Design review of an antibody Fv against a Paenibacillus DUF1878 protein

The target was a DUF1878 domain-containing protein from Paenibacillus, or possibly one domain of it. The site comprised helical surfaces and an adjoining loop.

Target sequence: MNKEIELLKYQIKLMKMVIGGDSYPYFMYLLDHEVTEDQTNLLNSLMISMNSRRRYLVDNREINDTTALISDNILNKLQNHGITVQELNVNSMPNYHEFCGYIDKIMNSDINPKYLLTAMHRQSMFSELCELLLKDS

Starting design: VH: EVQLVESGGGLVQPGGSLRLSCAASGFTFGSYSMSWVRQAPGKGLEWVSLIRPDGVTTYYADSVKGRFTISRDNSKNTLYLQMNSLRAEDTAVYYCARIATSDDESGMDVWGQGTLVTVSS VL: DIQMTQSPSSLSASVGDRVTITCQASQDVNNDLNWYQQKPGKAPKLLIYDADKLHTGVPSRFSGSGSGTDFTFTISSLQPEDIATYYCQQNVLYPLTFGQGTKVEIK

Structure prediction before any mutation:
Amino acid sequence: MNKEIELLKYQIKLMKMVIGGDSYPYFMYLLDHEVTEDQTNLLNSLMISMNSRRRYLVDNREINDTTALISDNILNKLQNHGITVQELNVNSMPNYHEFCGYIDKIMNSDINPKYLLTAMHRQSMFSELCELLLKDS
Amino acid sequence: EVQLVESGGGLVQPGGSLRLSCAASGFTFGSYSMSWVRQAPGKGLEWVSLIRPDGVTTYYADSVKGRFTISRDNSKNTLYLQMNSLRAEDTAVYYCARIATSDDESGMDVWGQGTLVTVSS
Amino acid sequence: DIQMTQSPSSLSASVGDRVTITCQASQDVNNDLNWYQQKPGKAPKLLIYDADKLHTGVPSRFSGSGSGTDFTFTISSLQPEDIATYYCQQNVLYPLTFGQGTKVEIK
Repeated sequence: MNKEIELLKYQIKLMKMVIGGDSYPYFMYLLDHEVTEDQTNLLNSLMISMNSRRRYLVDNREINDTTALISDNILNKLQNHGITVQELNVNSMPNYHEFCGYIDKIMNSDINPKYLLTAMHRQSMFSELCELLLKDS
Repeated sequence: EVQLVESGGGLVQPGGSLRLSCAASGFTFGSYSMSWVRQAPGKGLEWVSLIRPDGVTTYYADSVKGRFTISRDNSKNTLYLQMNSLRAEDTAVYYCARIATSDDESGMDVWGQGTLVTVSS
Repeated sequence: DIQMTQSPSSLSASVGDRVTITCQASQDVNNDLNWYQQKPGKAPKLLIYDADKLHTGVPSRFSGSGSGTDFTFTISSLQPEDIATYYCQQNVLYPLTFGQGTKVEIK
């Protein structure tokens, strides 16, 4: 059991060396901070929700308590971690302060929200949302 | 056995109305979101509408918004689709589907056999 | 709206062949992608949910992979009963949207 874990750690170390530094900065950030698959899925769900809200507002559409920014599937995942529909459905642009609050609920305490957004942006993920949040940081 | 059975399809003229029903059995109907999905002859699947267990929260595809109304009667284990101002492009087989709600499942996990709606002059 | 694009639109393969179908989303859908099978004249049937999880009772020759925008559905060894049209479907935003379908036939 311990031998299998130590072998996997060594194999991962070798894979990091083969990949090199900066081709996949988001995936490297996840690896370096030991982010789990479940946490990665939650982060993606959060980004989808916040990006849907940004798109609504860019299109001059109003958001209220009954607006469906995301499917029930995604909403249920976020609510299971203490993120409410009331927080997600605010009729104003997403901001960095609220992002930090969500990250505190779903990620490890050693995750820096600004570095995380920078890594996602450098890997072309949710680029416009990342730019918005980083500008507000 | 978990089962969904659609009814109410038929031939109708453009501008007409039709009401589809979906009878559910073998599960706690009131605990599940329900959906209508349609398929035009020889074509792919198109999501139409969804209703939450509360019977109030509803969502529609843009192509049917304002013309179709999804509803449910949880005491009768029945889902409905009221279709008004029907157009030729609404011609399709209409399926009702149950939305999975468990921690470990997702998607439309139970489907009815479908009911054909034909809109033709 | 999220567009889902499948490739190929149709394919023919022999019994025992490995079959691969791809699905591309117009924006990030995380792992919230499902695969359905529809045999001729029948209702769709859920095969794979959340990109890579088999629905109850689905044979292990069916599998899925991917996340984000690029997804793959695989039949490891095609059987005669697998003649069907296969659809991917995103489960993140309303309207829920399906791919255009991939028709699988036996040579």

Binder residues are marked VH or VL, and unmarked residues belong to the target. Numbering is sequential along each chain. All structures and binding outcomes here were computer predictions, not measurements.

At the start, VL CDR3 lay against I48, I70, S71, N73 and I74, while VL CDR1 made polar contacts with N41, N44, R55, N73 and K77. VH R52 formed a salt bridge with D72, and VH Y59 rested on A68. Each variant was built on the template, meaning the best design up to that point.

1. With VH L50K and VH S106Q swapped in, the Fv was predicted to bind much like the template. The lysine turned a marginal contact with D72 into a salt bridge, while VH 106 lost its light touch on N73. The VL Q27 hydrogen bond to R55 also went, and the added charge pair brought no evident net benefit.

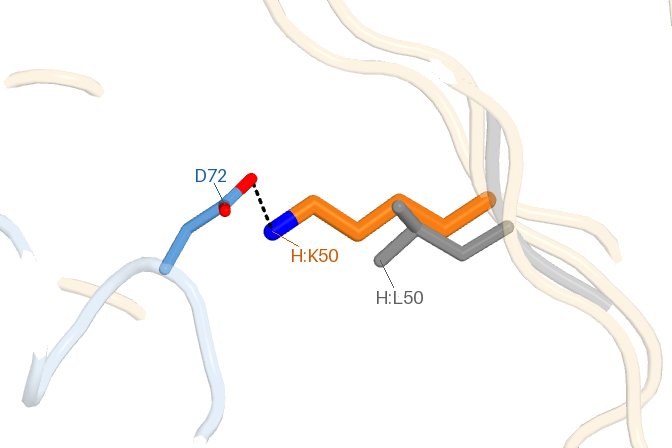
VH L50K is shown beside D72, with the old side chain gray, the new one orange and the target blue. These views use one predicted model apiece and draw its polar contacts as dashes; the text follows the consensus of the predictions, so the two can differ.

2. VH L50K with VL L93F: predicted binding deteriorated sharply versus the template. No reliable pose emerged, so the new contacts were unknown. VL L93 had rested against I70, and since the lysine was tolerated in variant 1, the bulkier phenylalanine was the likelier cause.

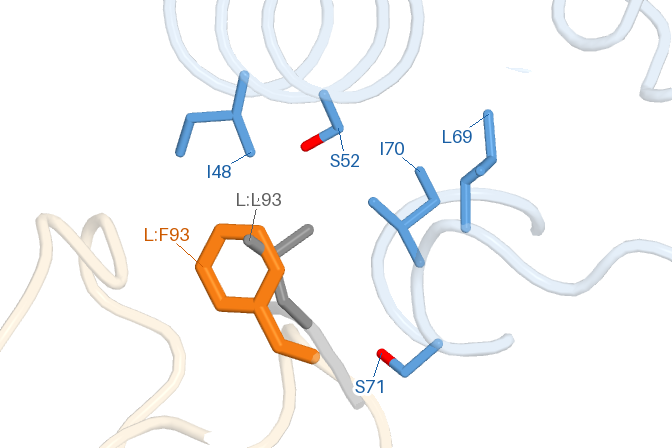
VL L93F is shown with target I48, S52, L69, I70 and S71.

3. VH L50V, when placed in the template, left modelled binding about where it was. The leucine had only grazed D72, and the shorter valine made no lasting contact. VH S33 gained a hydrogen bond to D72 while VL N91 lost one to N73, among other shifts that may have cancelled out.

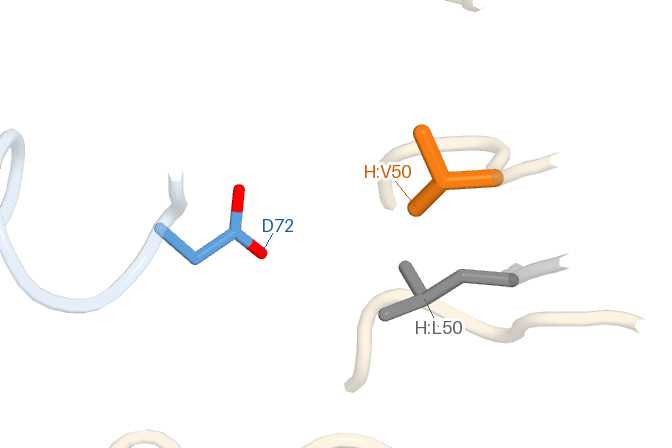
VH L50V is shown with target D72.

4. Swapping in VH E105V and VL N91D gave about the same predicted binding. VH 105 had no stable contact in either form. The aspartate at VL 91 stayed against N73 and kept the hydrogen bonds to S71 and N73, which came from its backbone. A new salt bridge between VL D50 and K77 gave no net gain, and the starting design remained the template.

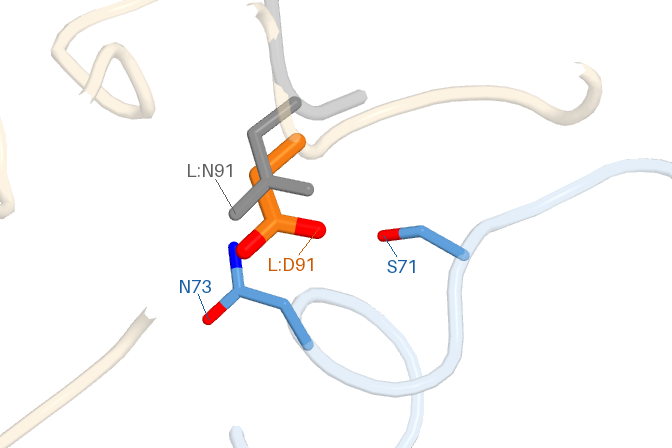
VL N91D is shown with target S71 and N73.

5. VL D32N with VL N91D: predicted binding improved, and both mutations were carried forward. VL 32 traded its salt bridge with K77 for a hydrogen bond, kept its bond to N73 and gained contact with I74. VL 91 kept its contacts, and VL D50 again paired with K77. Comparison with variant 4 pointed to VL D32N or the combination, perhaps because a neutral amide preserved hydrogen bonding without crowding acidic groups together.

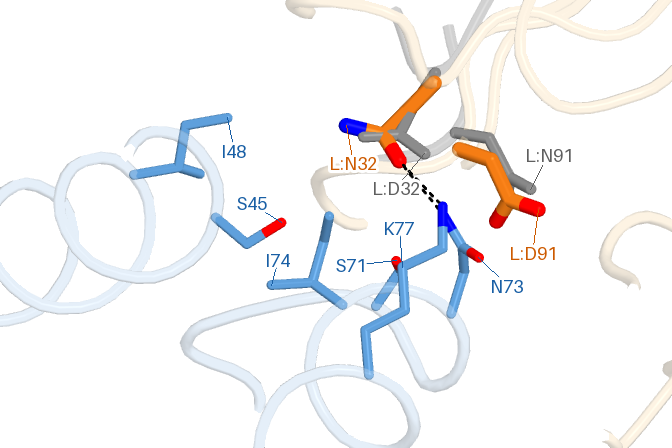
VL D32N and VL N91D are shown with target S45, I48, S71, N73, I74 and K77.

6. VH G55S, placed in the new template, left computed binding essentially unchanged. Neither glycine nor serine at this CDR2 position engaged the target, and the mutation was not kept.

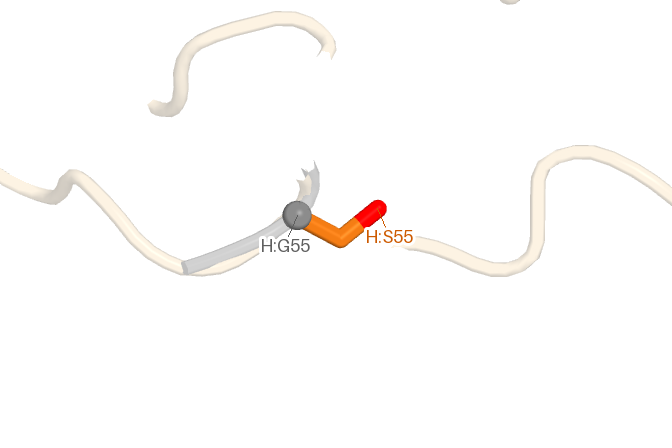
VH G55S is shown, with no target residue close enough to draw.

7. With VH A100G swapped in, the Fv was expected to bind about as well as the template. The CDR3 alanine had only brushed N76, so losing that contact apparently cost little.

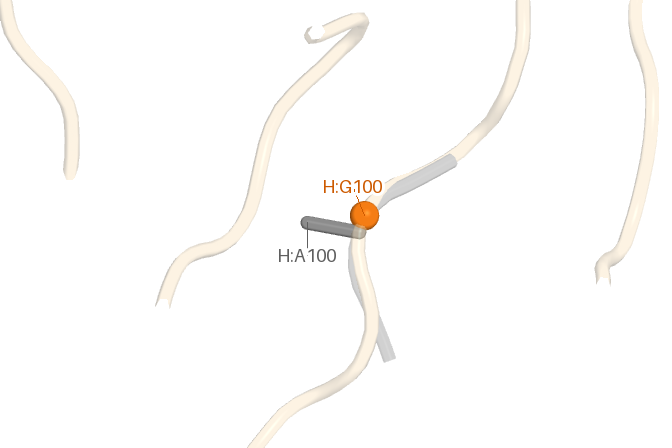
VH A100G is shown, with no target residue within drawing range.

8. VL Y94L: predicted binding improved, and the mutation joined the template. The tyrosine had lain against A68, I70 and S71 and hydrogen-bonded to D72. Leucine gave up those bonds but kept the packing, extended it to L69 and formed a main-chain hydrogen bond with that residue. VL N30 also gained a bond to N44, and VL N32 one to S45. The smaller, branched side chain probably fitted the target loop better, since the L69 bond had also appeared in variant 1 without benefit.

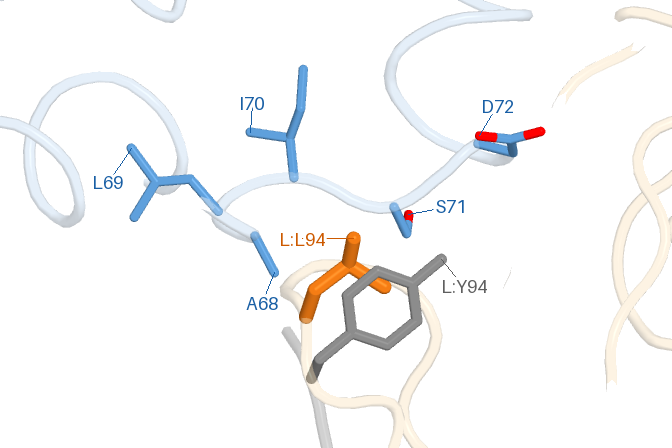
VL Y94L is shown with target A68, L69, I70, S71 and D72.

9. VH Y59F and VL L93V, when placed in the template, shifted predicted binding unfavorably. Without its hydroxyl, VH 59 kept A68 but lost T66 and T67. VL L93 had nestled against I48, S52 and I70, whereas valine only skimmed the surface, and neighboring VL L94 lost its main-chain bond to L69. Both positions lost packing, so neither could be blamed alone.

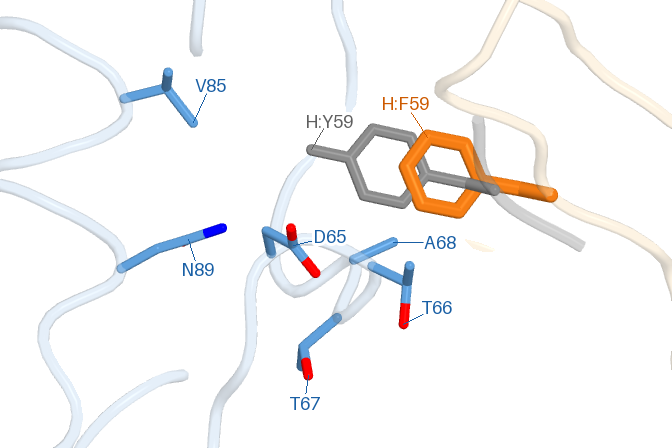
VH Y59F is shown with target residues including D65, T66, T67 and A68.

10. Swapping in VL N30T made the Fv a far weaker binder in the prediction. The asparagine had hydrogen-bonded to N44 and to both the side chain and backbone of N41. Threonine merely leaned on N44 and I48, and VL N32 lost its bond to S45. The shorter side chain probably could not reproduce the amide's network, and a new bond from VL N31 to N41 did not compensate.

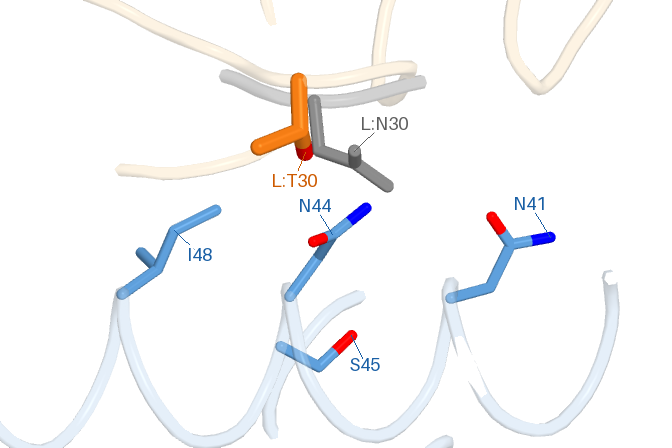
VL N30T is shown with target N41, N44, S45 and I48.

11. VH S102G with VH D109N: computed binding held steady versus the template. Neither CDR3 residue had made a lasting contact. The glycine came just within reach of N76 and N80, and the VH T101 backbone bonded to N76, while VH 109 stayed unengaged. This edge of the interface seemed to matter little.

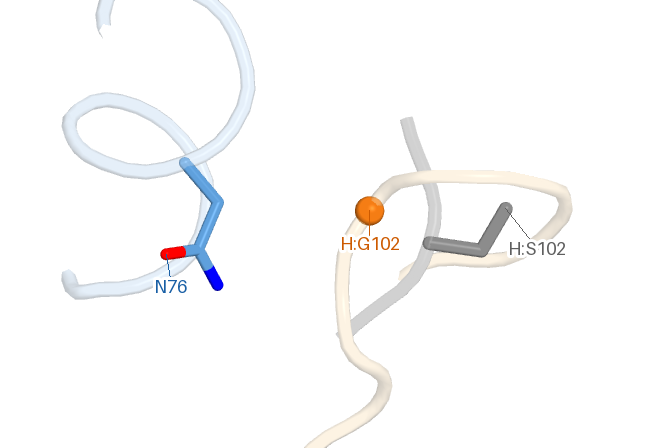
VH S102G is shown with target N76.

12. VL D28V and VL N32L, introduced into the template, weakened modelled binding. VL 28 only grazed I48 and F126 in either form. Leucine at VL 32 replaced hydrogen bonds to S45, N73 and K77 with nonpolar contact against N73, I74 and K77, and VL N30 lost a bond to N41. A hydrophobic group among polar partners was the more plausible cause, though it was not tested alone.

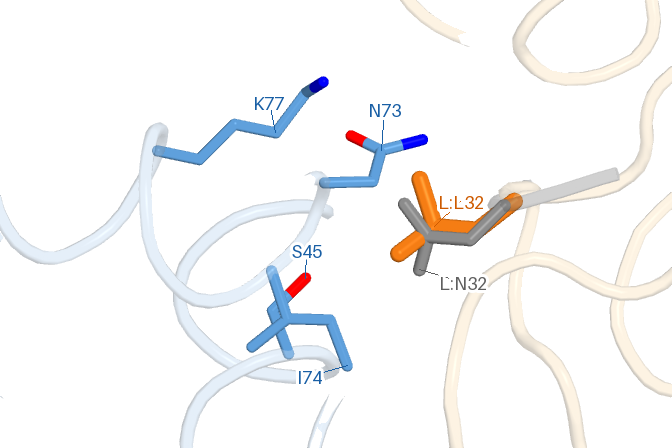
VL N32L is shown with target S45, N73, I74 and K77.

13. With VH T58N and VL L94F swapped in, the Fv ended up a weaker predicted binder. VH 58 lost a faint contact with T66. Phenylalanine at VL 94 kept the main-chain bond to L69 but no longer packed against that residue. This agreed with variant 8 in suggesting that leucine fitted better than a ring, although the VH mutation may have contributed.

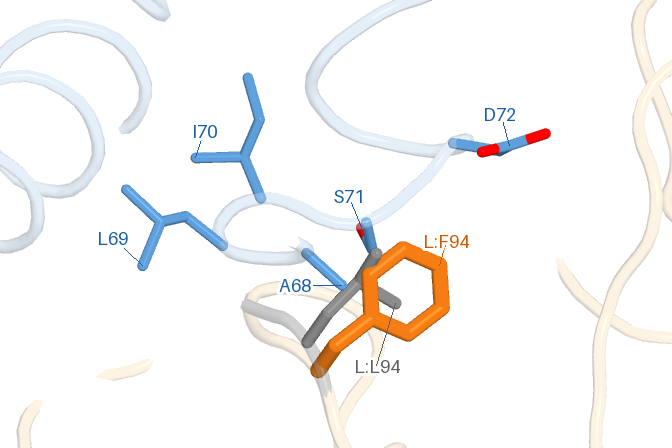
VL L94F is shown with target A68, L69, I70, S71 and D72.

14. VH A100G, repeated on the template that now carried VL Y94L: predicted binding again held steady. Alanine and glycine both made only glancing contact with N76, so the methyl group appeared dispensable.

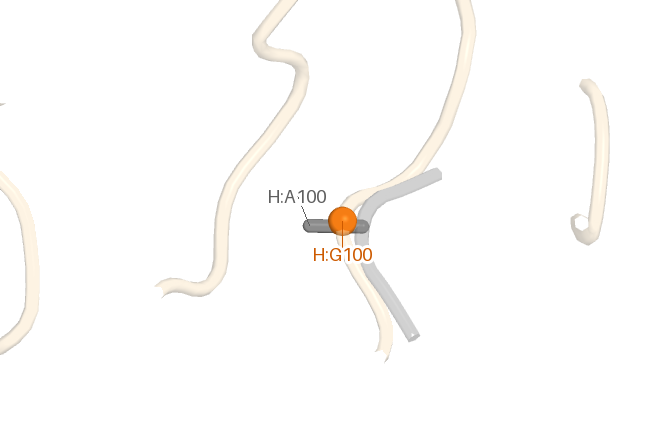
VH A100G is shown, with no target residue near enough to include.

15. VH I99Y and VL A51S, when placed in the template, left expected binding about where it was. The tyrosine settled against D72, which the isoleucine had scarcely reached, while VL 51 had no stable contact before or after. The contacts did not explain why the added packing brought no gain.

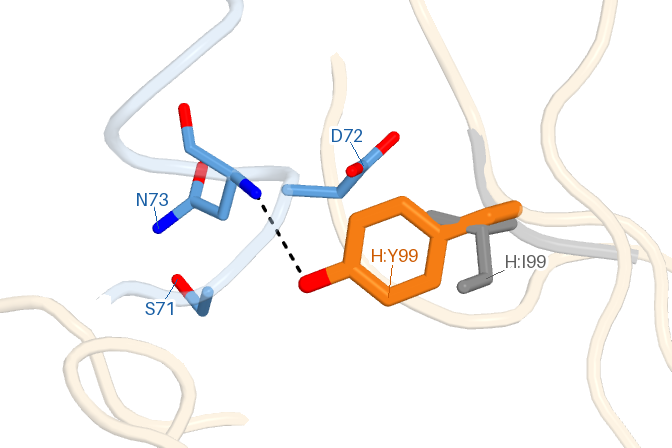
VH I99Y is shown with target S71, D72 and N73.

The best design overall was variant 8, carrying VL D32N, VL N91D and VL Y94L with VH unchanged. It was predicted to bind far better than the starting design, and its interface was modelled with confidence.

Final design: VH: EVQLVESGGGLVQPGGSLRLSCAASGFTFGSYSMSWVRQAPGKGLEWVSLIRPDGVTTYYADSVKGRFTISRDNSKNTLYLQMNSLRAEDTAVYYCARIATSDDESGMDVWGQGTLVTVSS VL: DIQMTQSPSSLSASVGDRVTITCQASQDVNNNLNWYQQKPGKAPKLLIYDADKLHTGVPSRFSGSGSGTDFTFTISSLQPEDIATYYCQQDVLLPLTFGQGTKVEIK

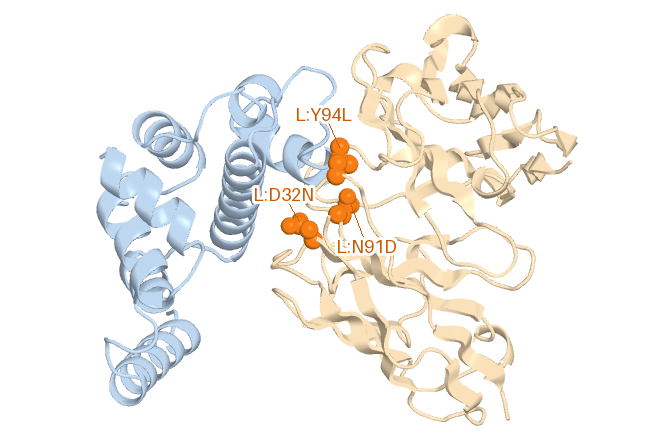
The final complex is shown with the target pale blue, the binder pale orange and the side chains that differ from the start as orange spheres.

The predictions favored a polar VL CDR1 beside an aliphatic stretch of VL CDR3. Asparagine suited VL 30, facing N41 and N44, and VL 32, facing S45, N73 and K77, with VL D50 supplying a countercharge to K77. Valine at VL 92 and leucines at VL 93 and VL 94 covered I48, I74 and the loop from A68 to S71, backed by main-chain hydrogen bonds from VL 91, VL 92 and VL 94. VH Y59 lay along T66 to A68, while VH S33 and VH R52, neither of them varied, held D72.

The predictions argued most directly against threonine at VL 30. Paired mutations also cautioned against leucine at VL 32, a ring at VL 93 or VL 94, a shorter side chain at VL 93 and loss of the VH Y59 hydroxyl. Extra contacts with D72 and the mutations tried in VH CDR3 offered no predicted gain.